The target is the chorismate-utilising enzyme C-terminal domain-containing protein from an Acidobacteriota bacterium.

Target sequence: MRDFAFVQIAPGRVFVGWGPFEQLPFRRPERPAFYVTDFFLDDAHPWRHPVEWEELSIEELIRALPSAIRHPPSIEWDSPSIDEFAPLFQSAQDAMQRGDFTKIVPVIFEHGTLRHDGLLAHLLSQLTLLPPGLWAYGYAYKNHGLIGATPELLFRAEARAYRTMALAGTAVVARAEELLTDAKERREHRLVVDDIVRRLAPFGNIEVGPLGLLRLPAIAHLITPIFFAESGGNEKMSFAEMVRRLHPTAALGVSPRTPAGERWLREADRGVKRRTFGAPFGIEREDRTSLALVAIRNVQWQSDRVRVGSGAGLLAESRLEREFEEMRQKRDQVKALFGIEPARPAALVGQASFRSAS

Starting minibinder: MRRRRRRERERLRRAERELVRDAMDFLAQLLFQLKRMLESARSPKEAEKVVEAFIREAREFMRVFMKEMRKLMEEMRRR

The predicted pose of the binder on its target:
């Protein structure tokens, strides 16, 4: 199988790059490149240059791969316990009590063991069923990769015009309309909007769009589109500069951004190792048009090991049990989206005595 | 012919500007990484590893940049 990477660029269409990829310190002129990095932006070589590239549908991408058996994978999941999360939660609470930050977003992973080959083809097939509002993205190398469907655009750029979004404030989809009038969720959302505006305002003109609602199959978010036009007298801001300026948003990292918050996140990561989870993931074309996504809602694998991550925004009033359950629900949604939920036990099919007595 | 050579020269000048821009952007990112990683280092040993990585990356950058710049300058000289 050839190595490849892809990013959805429009409904039903992906930009695909075929390997081998050249990793260079900086972009090569006259070529498109994928931007793939870690959450902390510590990767010195984030540009991945394909040897061939094309625009395909997901179905065409699947057909371009070697024939593989496409069946639901069998994964034995090993879910994290609340006892594993509790020390991290308490550490965050202690730091907030000291005033080190007001919000922080730790991440945990659920790990699984794959019983059979065919995960890649299966994950790609699930993207053909992708609901609106999600952006498909990923890469696959010889024995490892990442496939995701994220609701969050970090930015999209053409010339000096940029689009980004504030995506914060969440409810189950059945209660989506309540978000629009929920004063607490709106205040939290406004903080993210204001943070983005503050980061961009010195460099051009900003238009903040109307507050709206992004409905996904299981959850809904408050969303505010933000348009930025960079001033023409300055050197054009690069892809990487935009990444450094916007990432991580207050929805993914720490608020306010401080060295103490950065140290906390890095220390928390020593046991978790986010790597690409929550990091910018994108492309820049030959004409410098570009797209950067936030790499959440993904499935990662290495050989027979699989993992799914989730984060929770912690505030001073957060409760351990509630946040842990929310994180589990986020991972379960990813498993459902990609058809990798635990298999139902076949045992007890013939035992109906107590259920039938209802 | 003359019009074709002018277009080619313009392409080469654009490629040069893009290479310099991308090189400057890499240096900016490398310095950003150095600063953040040093601020987060927990020990002199950790800081030393950060500096060693920075030096390694700076050397590789110089090698690649000089190689690519020589290619462009050689091609421009033939015009």
């Amino acid at each position: 199988m050839r190595d490849f990477a892809f990013v959805q660029i429009a409904p039903g269409r992906v930009f695909v790059g075929w390997g081998p990829f050249e990793q260079l310190p900086f972009r090569r002129p006259e070529r498109p490149a994928f931007y793939v990095t870690d959450f902390f932006l510590d990767d010195a070589h984030p540009w991945r240059h394909p040897v061939e590239w094309e625009e395909l549908s997901i179905e065409e991408l699947i057909r371009a791969l070697p024939s593989a058996i496409r069946h639901p994978p069998s994964i034995e999941w090993d879910s994290p316990s609340i006892d594993e999360f509790a020390p991290l939660f308490q550490s965050a609470q202690d730091a907030m009590q000291r005033g080190d930050f007001t919000k922080i977003v730790p991440v945990i992973f659920e790990h699984g063991t794959l019983r059979h080959d065919g995960l890649l083809a299966h994950l790609l097939s699930q993207l053909t069923l992708l609901p609106p509002g999600l952006w498909a993205y990923g890469y696959a190398y010889k024995n490892h990769g990442l496939i995701g469907a994220t609701p969050e655009l970090l930015f999209r750029a053409e010339a000096r015009a940029y689009r980004t979004m504030a995506l914060a404030g969440t409810a189950v989809v059945a209660r989506a309309e309540e978000l629009l009038t929920d004063a607490k969720e709106r205040r939290e959302h406004r903080l993210v909007v204001d943070d983005i505006v503050r980061r961009l305002a010195p460099f051009g003109n900003i238009e903040v769009g109307p507050l709206g609602l992004l409905r996904l199959p299981a959850i809904a978010h408050l969303i505010t589109p933000i348009f930025f036009a960079e001033s023409g007298g300055n050197e054009k801001m690069s892809f990487a500069e935009m990444v450094r300026r916007l990432h991580p948003t207050a929805a993914l990292g720490v608020s306010p951004r401080t060295p103490a918050g950065e140290r906390w996140l890095r220390e928390a990561d020593r046991g978790v190792k986010r790597r690409t989870f929550g990091a910018p993931f994108g492309i820049e074309r030959e004409d410098r048009t570009s797209l950067a996504l936030v790499a959440i809602r993904n499935v990662q694998w290495q050989s027979d090991r699989v993992r799914v991550g989730s984060g929770a925004g912690l505030l001073a009033e957060s409760r351990l049990e509630r946040e842990f359950e929310e994180m589990r629900q986020k991972r379960d949604q990813v498993k459902a989206l990609f058809g990798i939920e635990p298999a139902r036990p076949a045992a007890l099919v013939g035992q109906a005595s107590f259920r039938s007595a209802s | 012919m003359r019009r074709r050579r002018r277009r080619e020269r313009e392409r080469l000048r654009r490629a040069e500007r893009e290479l310099v821009r991308d090189a400057m952007d890499f240096l900016a990112q490398l310095l950003f990484q150095l600063k953040r990683m040093l601020e987060s280092a927990r020990s002199p040993k950790e800081a030393e590893k950060v500096v060693e990585a920075f030096i390694r990356e700076a050397r590789e950058f110089m090698r690649v940049f000089m190689k690519e710049m020589r290619k462009l300058m050689e091609e421009m000289r033939r015009r």

Every structure and outcome here comes from computation, and none has been measured.

The first mutant combines D22N and S40T in the binder's first helix. D22 lies against target F26 and R27 and forms a salt bridge with target R288, while S40 only grazes target E262, R263 and R266. The predicted verdict is an improved binder, which becomes the parent sequence. N22 trades the salt bridge for a hydrogen bond to the R27 backbone, and T40, with its extra methyl group, settles against the residues serine hardly reached. Either change could be responsible.

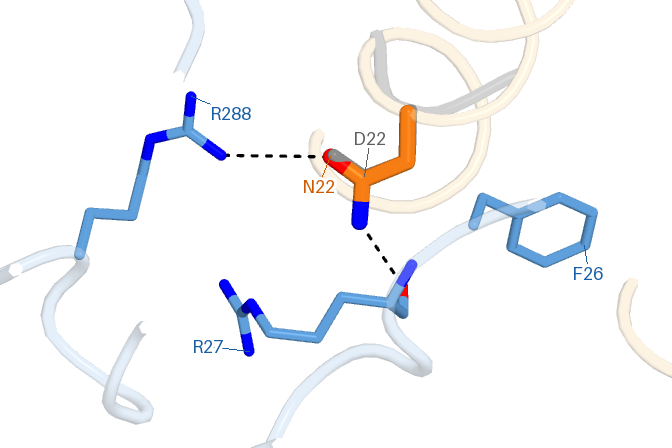
D22N beside target F26, R27 and R288, with the old side chain gray, the new one orange and target residues blue. Here and below, any dashes link polar atoms that lie close in one sampled model; only those that persist from model to model count as bonds in the text.

Next come F26I and F32W in helix 1. The binder's own F26 rests on target P25 and A44, and its F32 on target R244. Predicted binding after these mutations is far weaker, so the parent sequence stays. The mutant cannot be placed reliably on the target. Isoleucine may fill too little space or tryptophan too much, but that is a guess.

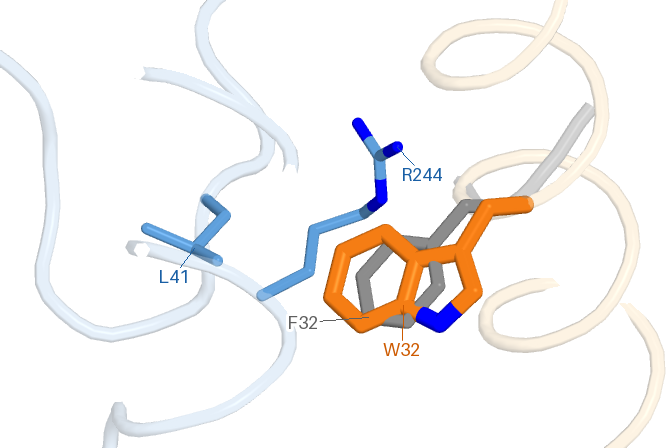
F32W with target L41 and R244.

E46D shortens a helix 2 side chain that pairs with target R270. For binding, the mutation is predicted to be about neutral, and it is not kept. D46 makes no lasting contact, which suggests that this salt bridge is dispensable, at least while the position stays acidic.

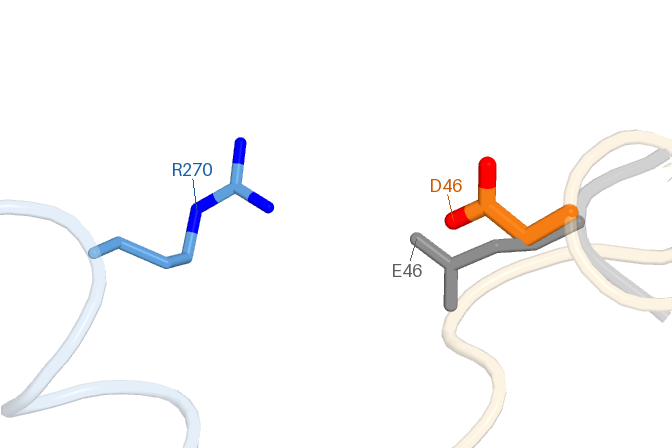
E46D with target R270.

F32L and E68D alter both helices. Binder F32 leans on target R244, while E68 touches target F26 and forms a salt bridge with target R28. Modelled binding strength seems far lower than for the parent sequence, and the pair is dropped. No dependable bound structure emerges to explain it, though both replacements are smaller and might fall short of their partners.

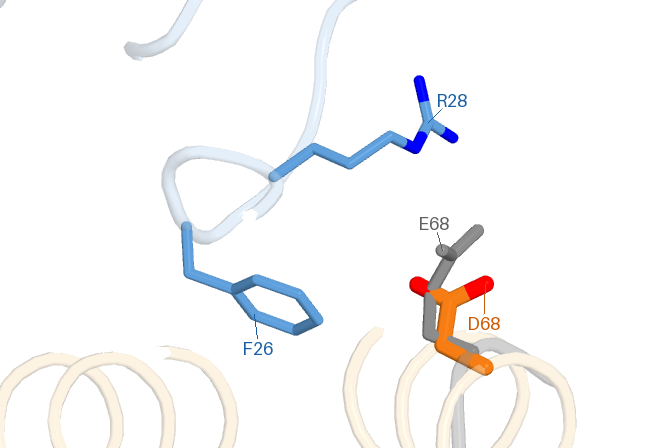
E68D, overlaid on the parent's pose, with target F26 and R28.

R21V and R42G remove two binder arginines. R21 in helix 1 pairs with target E235 and loop residue R42 with target E267, though they also sit near target R288 and R270, respectively. This mutant is expected to bind far less avidly than the parent sequence and is discarded. Both salt bridges go, and binder Q33, T40 and E46 lose contacts too. Glycine may loosen the loop and so unsettle its neighbours.

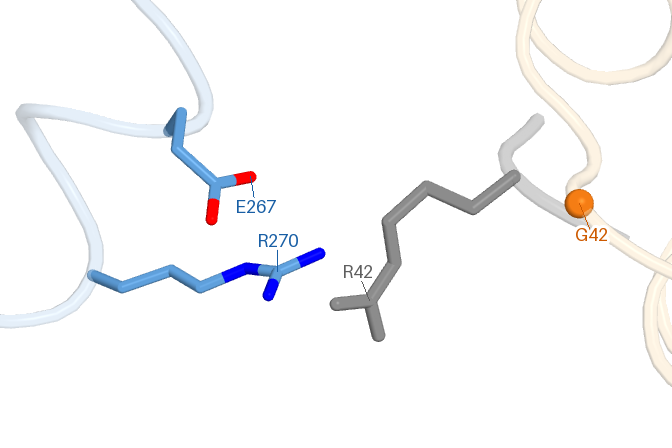
R42G with target E267 and R270.

D25E comes with E46L. Binder D25, in helix 1, hydrogen-bonds to target S238 and pairs with target R244, while E46 pairs with target R270. The computed verdict is an impaired binder, so neither is kept. E25 retains its partners but approaches target E241, and L46 loses hold of R270. Repulsion from E241 and the missing charge at position 46 are both plausible costs.

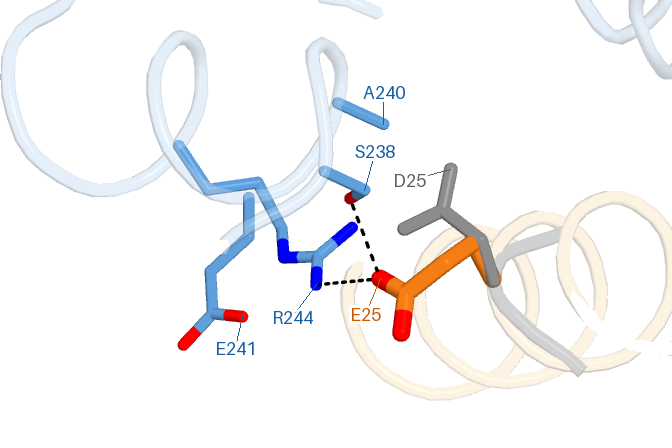
D25E with target S238, A240, E241 and R244.

E18Q and R36H both sit in helix 1. E18 pairs with target R27 and touches target P29, while R36 bonds to the target's F40 backbone and pairs with its E262. Binding after this change is predicted to be much weaker, and the parent sequence stands. The mutant has no trustworthy placement, but removing the charges behind both salt bridges is a likely cause.

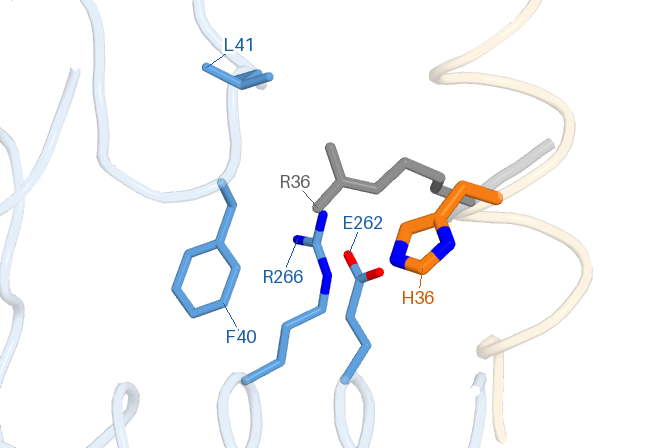
R36H with target F40, L41, E262 and R266.

R11S and D25S put serines in helix 1, where R11 pairs with target E30 and D25 engages target S238 and R244. For modelled binding, the pair is strongly detrimental and is rejected. With the bound arrangement uncertain, I can only infer that losing these charge pairs together is costly.

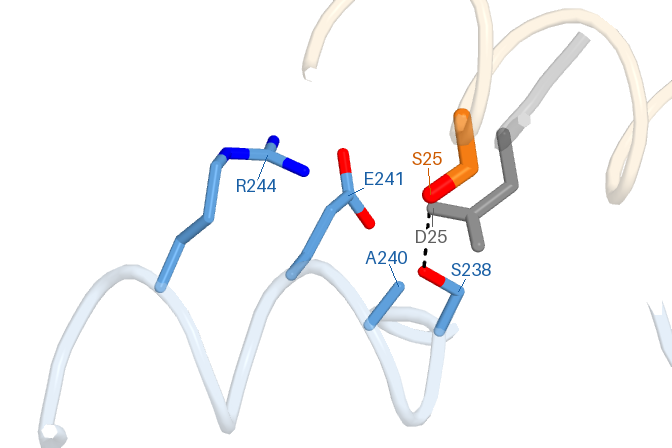
D25S with target S238, A240, E241 and R244.

D25S is then paired with F65L, at a helix 2 residue that touches target F26. Predicted binding strength seems lower than for the parent sequence, which is retained. S25 still bonds to target S238 but cannot form the salt bridge to target R244, and L65 still reaches target F26. The lost charge is a reasonable suspect, although the lost ring could also matter.

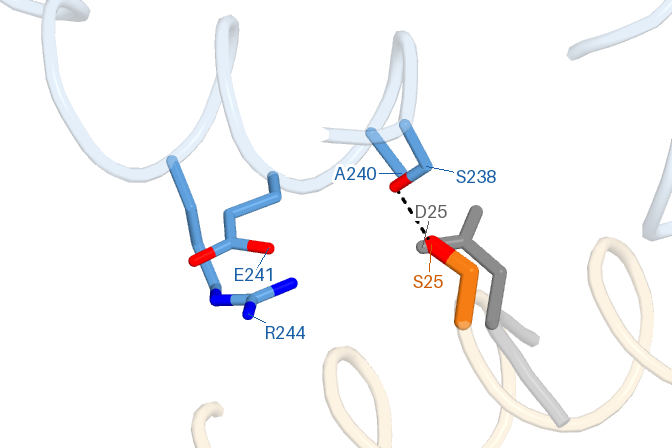
D25S beside target S238, A240, E241 and R244.

The next mutant carries A28D and E68Y. Binder A28 just brushes target R244, while E68 lies against target F26 and pairs with target R28. It is expected to bind more avidly, and both mutations enter the parent sequence. Y68 hydrogen-bonds to target E22 and rests on target L24 and R28, and binder K67 now pairs with that E22. Tyrosine seems suited to this mixed polar and greasy patch. D28 still makes little contact, though its charge may complement R244.

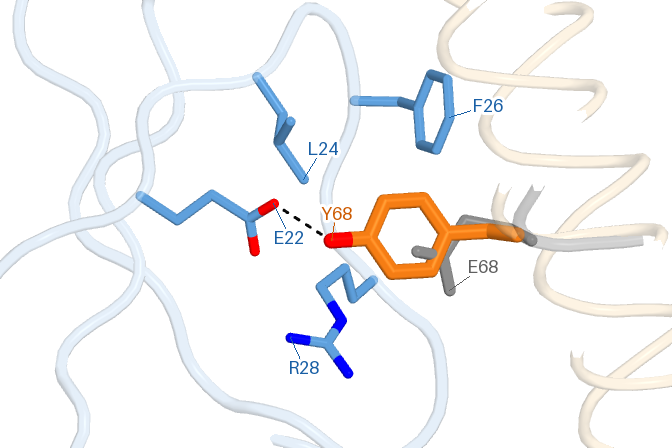
E68Y with target E22, L24, F26 and R28.

V64L and E75R lie in helix 2, where V64 touches target P25 and F26 and E75 has no regular partner. The predicted verdict is an impaired binder, so the pair is set aside. L64 adds target L24 and R75 pairs with target E30, while binder R11 loses its packing against E30 and binder F65 leaves target F26. These mixed changes don't clearly explain the result.

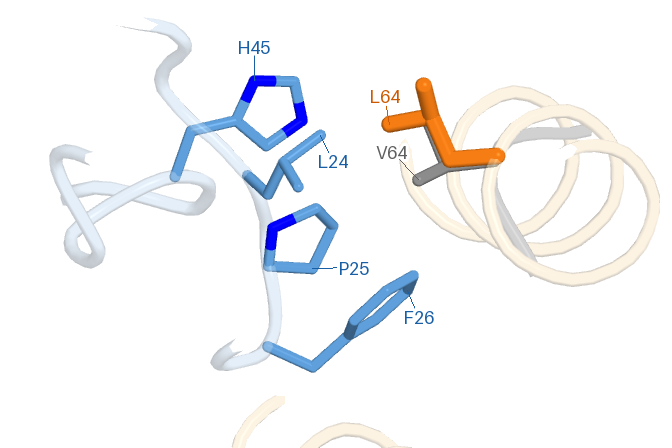
V64L with target L24, P25, F26 and H45.

M37Q changes a helix 1 methionine lying against target D42. Predicted binding after M37Q is stronger, and it joins the parent sequence. Q37 hydrogen-bonds to D42, so the gain probably comes from giving that carboxylate a donor, which methionine cannot provide.

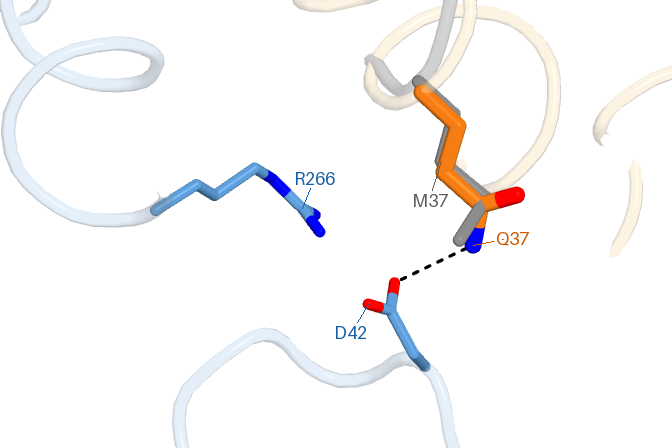
M37Q with target D42 and R266.

D25S and E46Q neutralise the binder acids that pair with target R244 and R270. For binding, this is predicted to be highly detrimental, and neither is carried forward. Both salt bridges disappear, and binder F32 and Q33 lose contacts along the target's L41 to D43 loop. Since E46D shed its bridge harmlessly, position 25 or the overall loss of negative charge is the likelier cause.

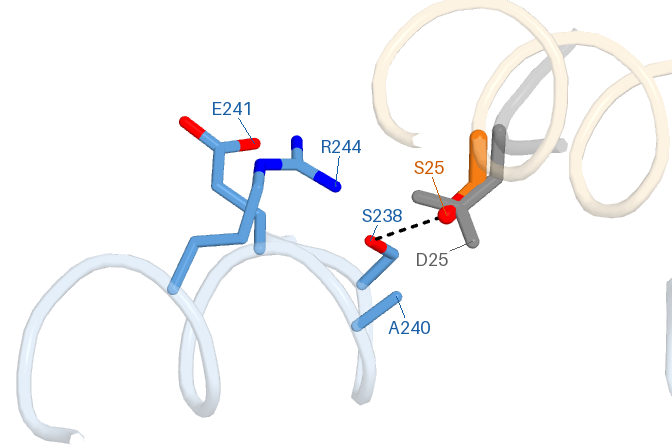
D25S among target S238, A240, E241 and R244.

V64L returns with K71E, also in helix 2. V64 sits on target P25 and F26. K71 has no consistent contact, though it lies near target R28 in the starting design. Computed binding strength seems higher, making this the new parent sequence. L64 again reaches target L24, and E71 skims R28. Because V64L appears in both a losing and a winning mutant, its partner mutation or background probably matters, perhaps through a friendlier charge near R28.

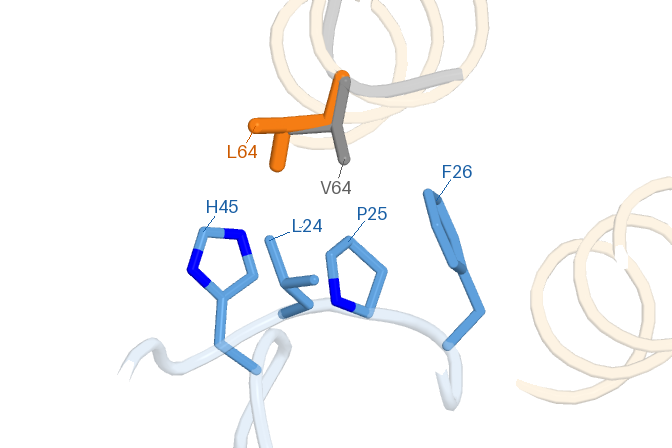
V64L beside target L24, P25, F26 and H45.

Q29S is combined with M69W. Binder Q29 hydrogen-bonds to the target's R244 and L41 backbone, while M69 has no stable partner on the target. This mutant is expected to bind about as avidly as the parent sequence and is not adopted. S29 keeps only the R244 bond and W69 stays unengaged, suggesting that the backbone bond adds little.

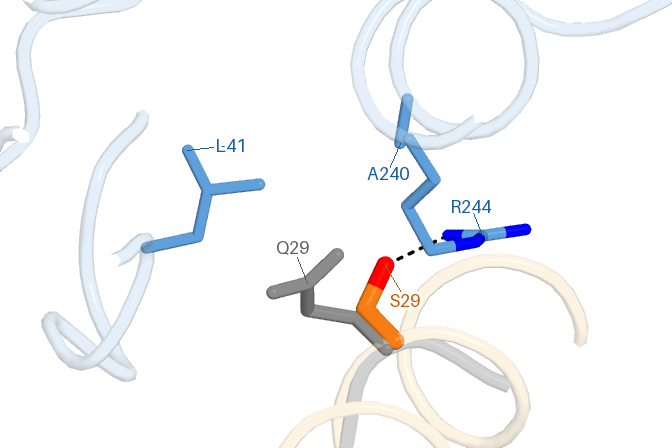
Q29S with target L41, A240 and R244.

A15Q and R42D follow. Binder A15 nestles against target P29 and E30, and R42 pairs with target E267 while lying along target R270. The modelled verdict is an impaired binder, so the parent sequence is unchanged. Q15 keeps the same neighbours, but D42 loses the salt bridge and hardly reaches R270. Binder R11 and E18 also lose contacts, so crowding by glutamine may add to the cost of the charge reversal.

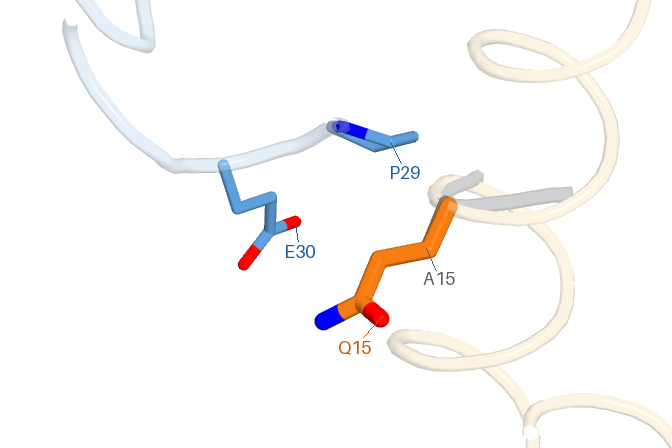
A15Q with target P29 and E30.

L64D replaces the binder leucine covering target L24, P25 and F26. Binding after L64D is predicted to be weaker, and leucine stays. D64 touches only F26, and a short, charged side chain is probably a poor match for this hydrophobic patch.

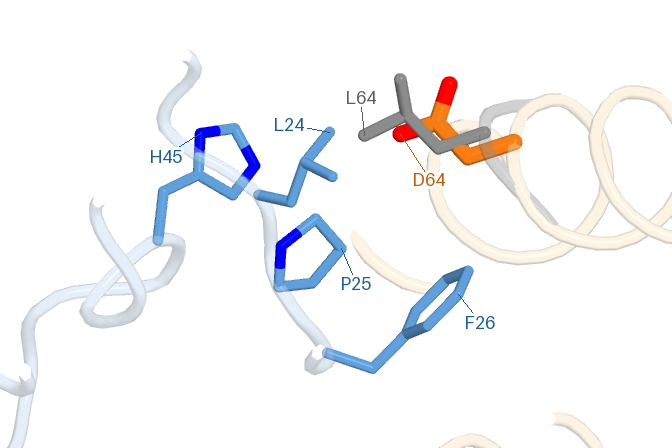
L64D with target L24, P25, F26 and H45.

The best design carries D22N, A28D, M37Q, S40T, V64L, E68Y and K71E. It is predicted to bind far better than the start, with a confidently modelled interface.

Final sequence: MRRRRRRERERLRRAERELVRNAMDFLDQLLFQLKRQLETARSPKEAEKVVEAFIREAREFMRLFMKYMRELMEEMRRR

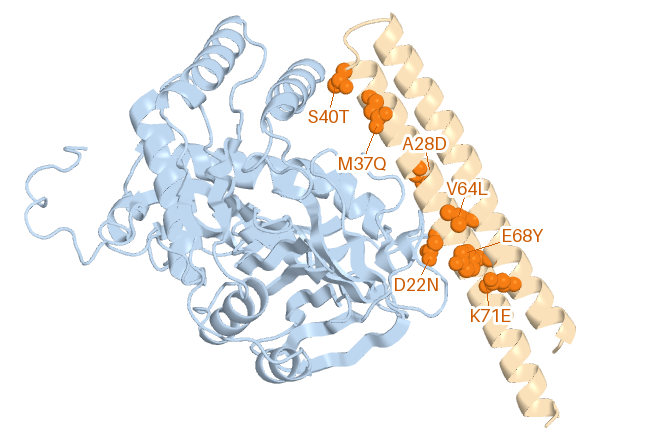
The final complex, with the target pale blue, the binder pale orange and side chains that differ from the start as orange spheres.

For this target, the predictions favor hydrophobic cover over its L24, P25 and F26, supplied by binder L19, F26, F61, L64 and Y68. They also favor amides that hydrogen-bond to its loops: binder N22 to the target's R27 backbone, and binder Q33 and Q37 to its L41 to D43 stretch. Of the gains, only Q37 is isolated by a single mutation. Binder F32 against target L41 and R244, and binder T40 against target E262, R263 and R266, extend the packing.

Around these, the favored design keeps binder R11, E18, R36 and R42 opposite target E30, R27, E262 and E267, respectively. It also keeps D25, since every mutant replacing it fares worse, although D25 shows no steady contact in the final model. The evidence for these charges comes from paired mutations, so their individual weights are uncertain. The predictions argue against aspartate at binder position 64, against stripping those charges and, more tentatively, against resizing binder F26 or F32, while D46 and S29 appear tolerated.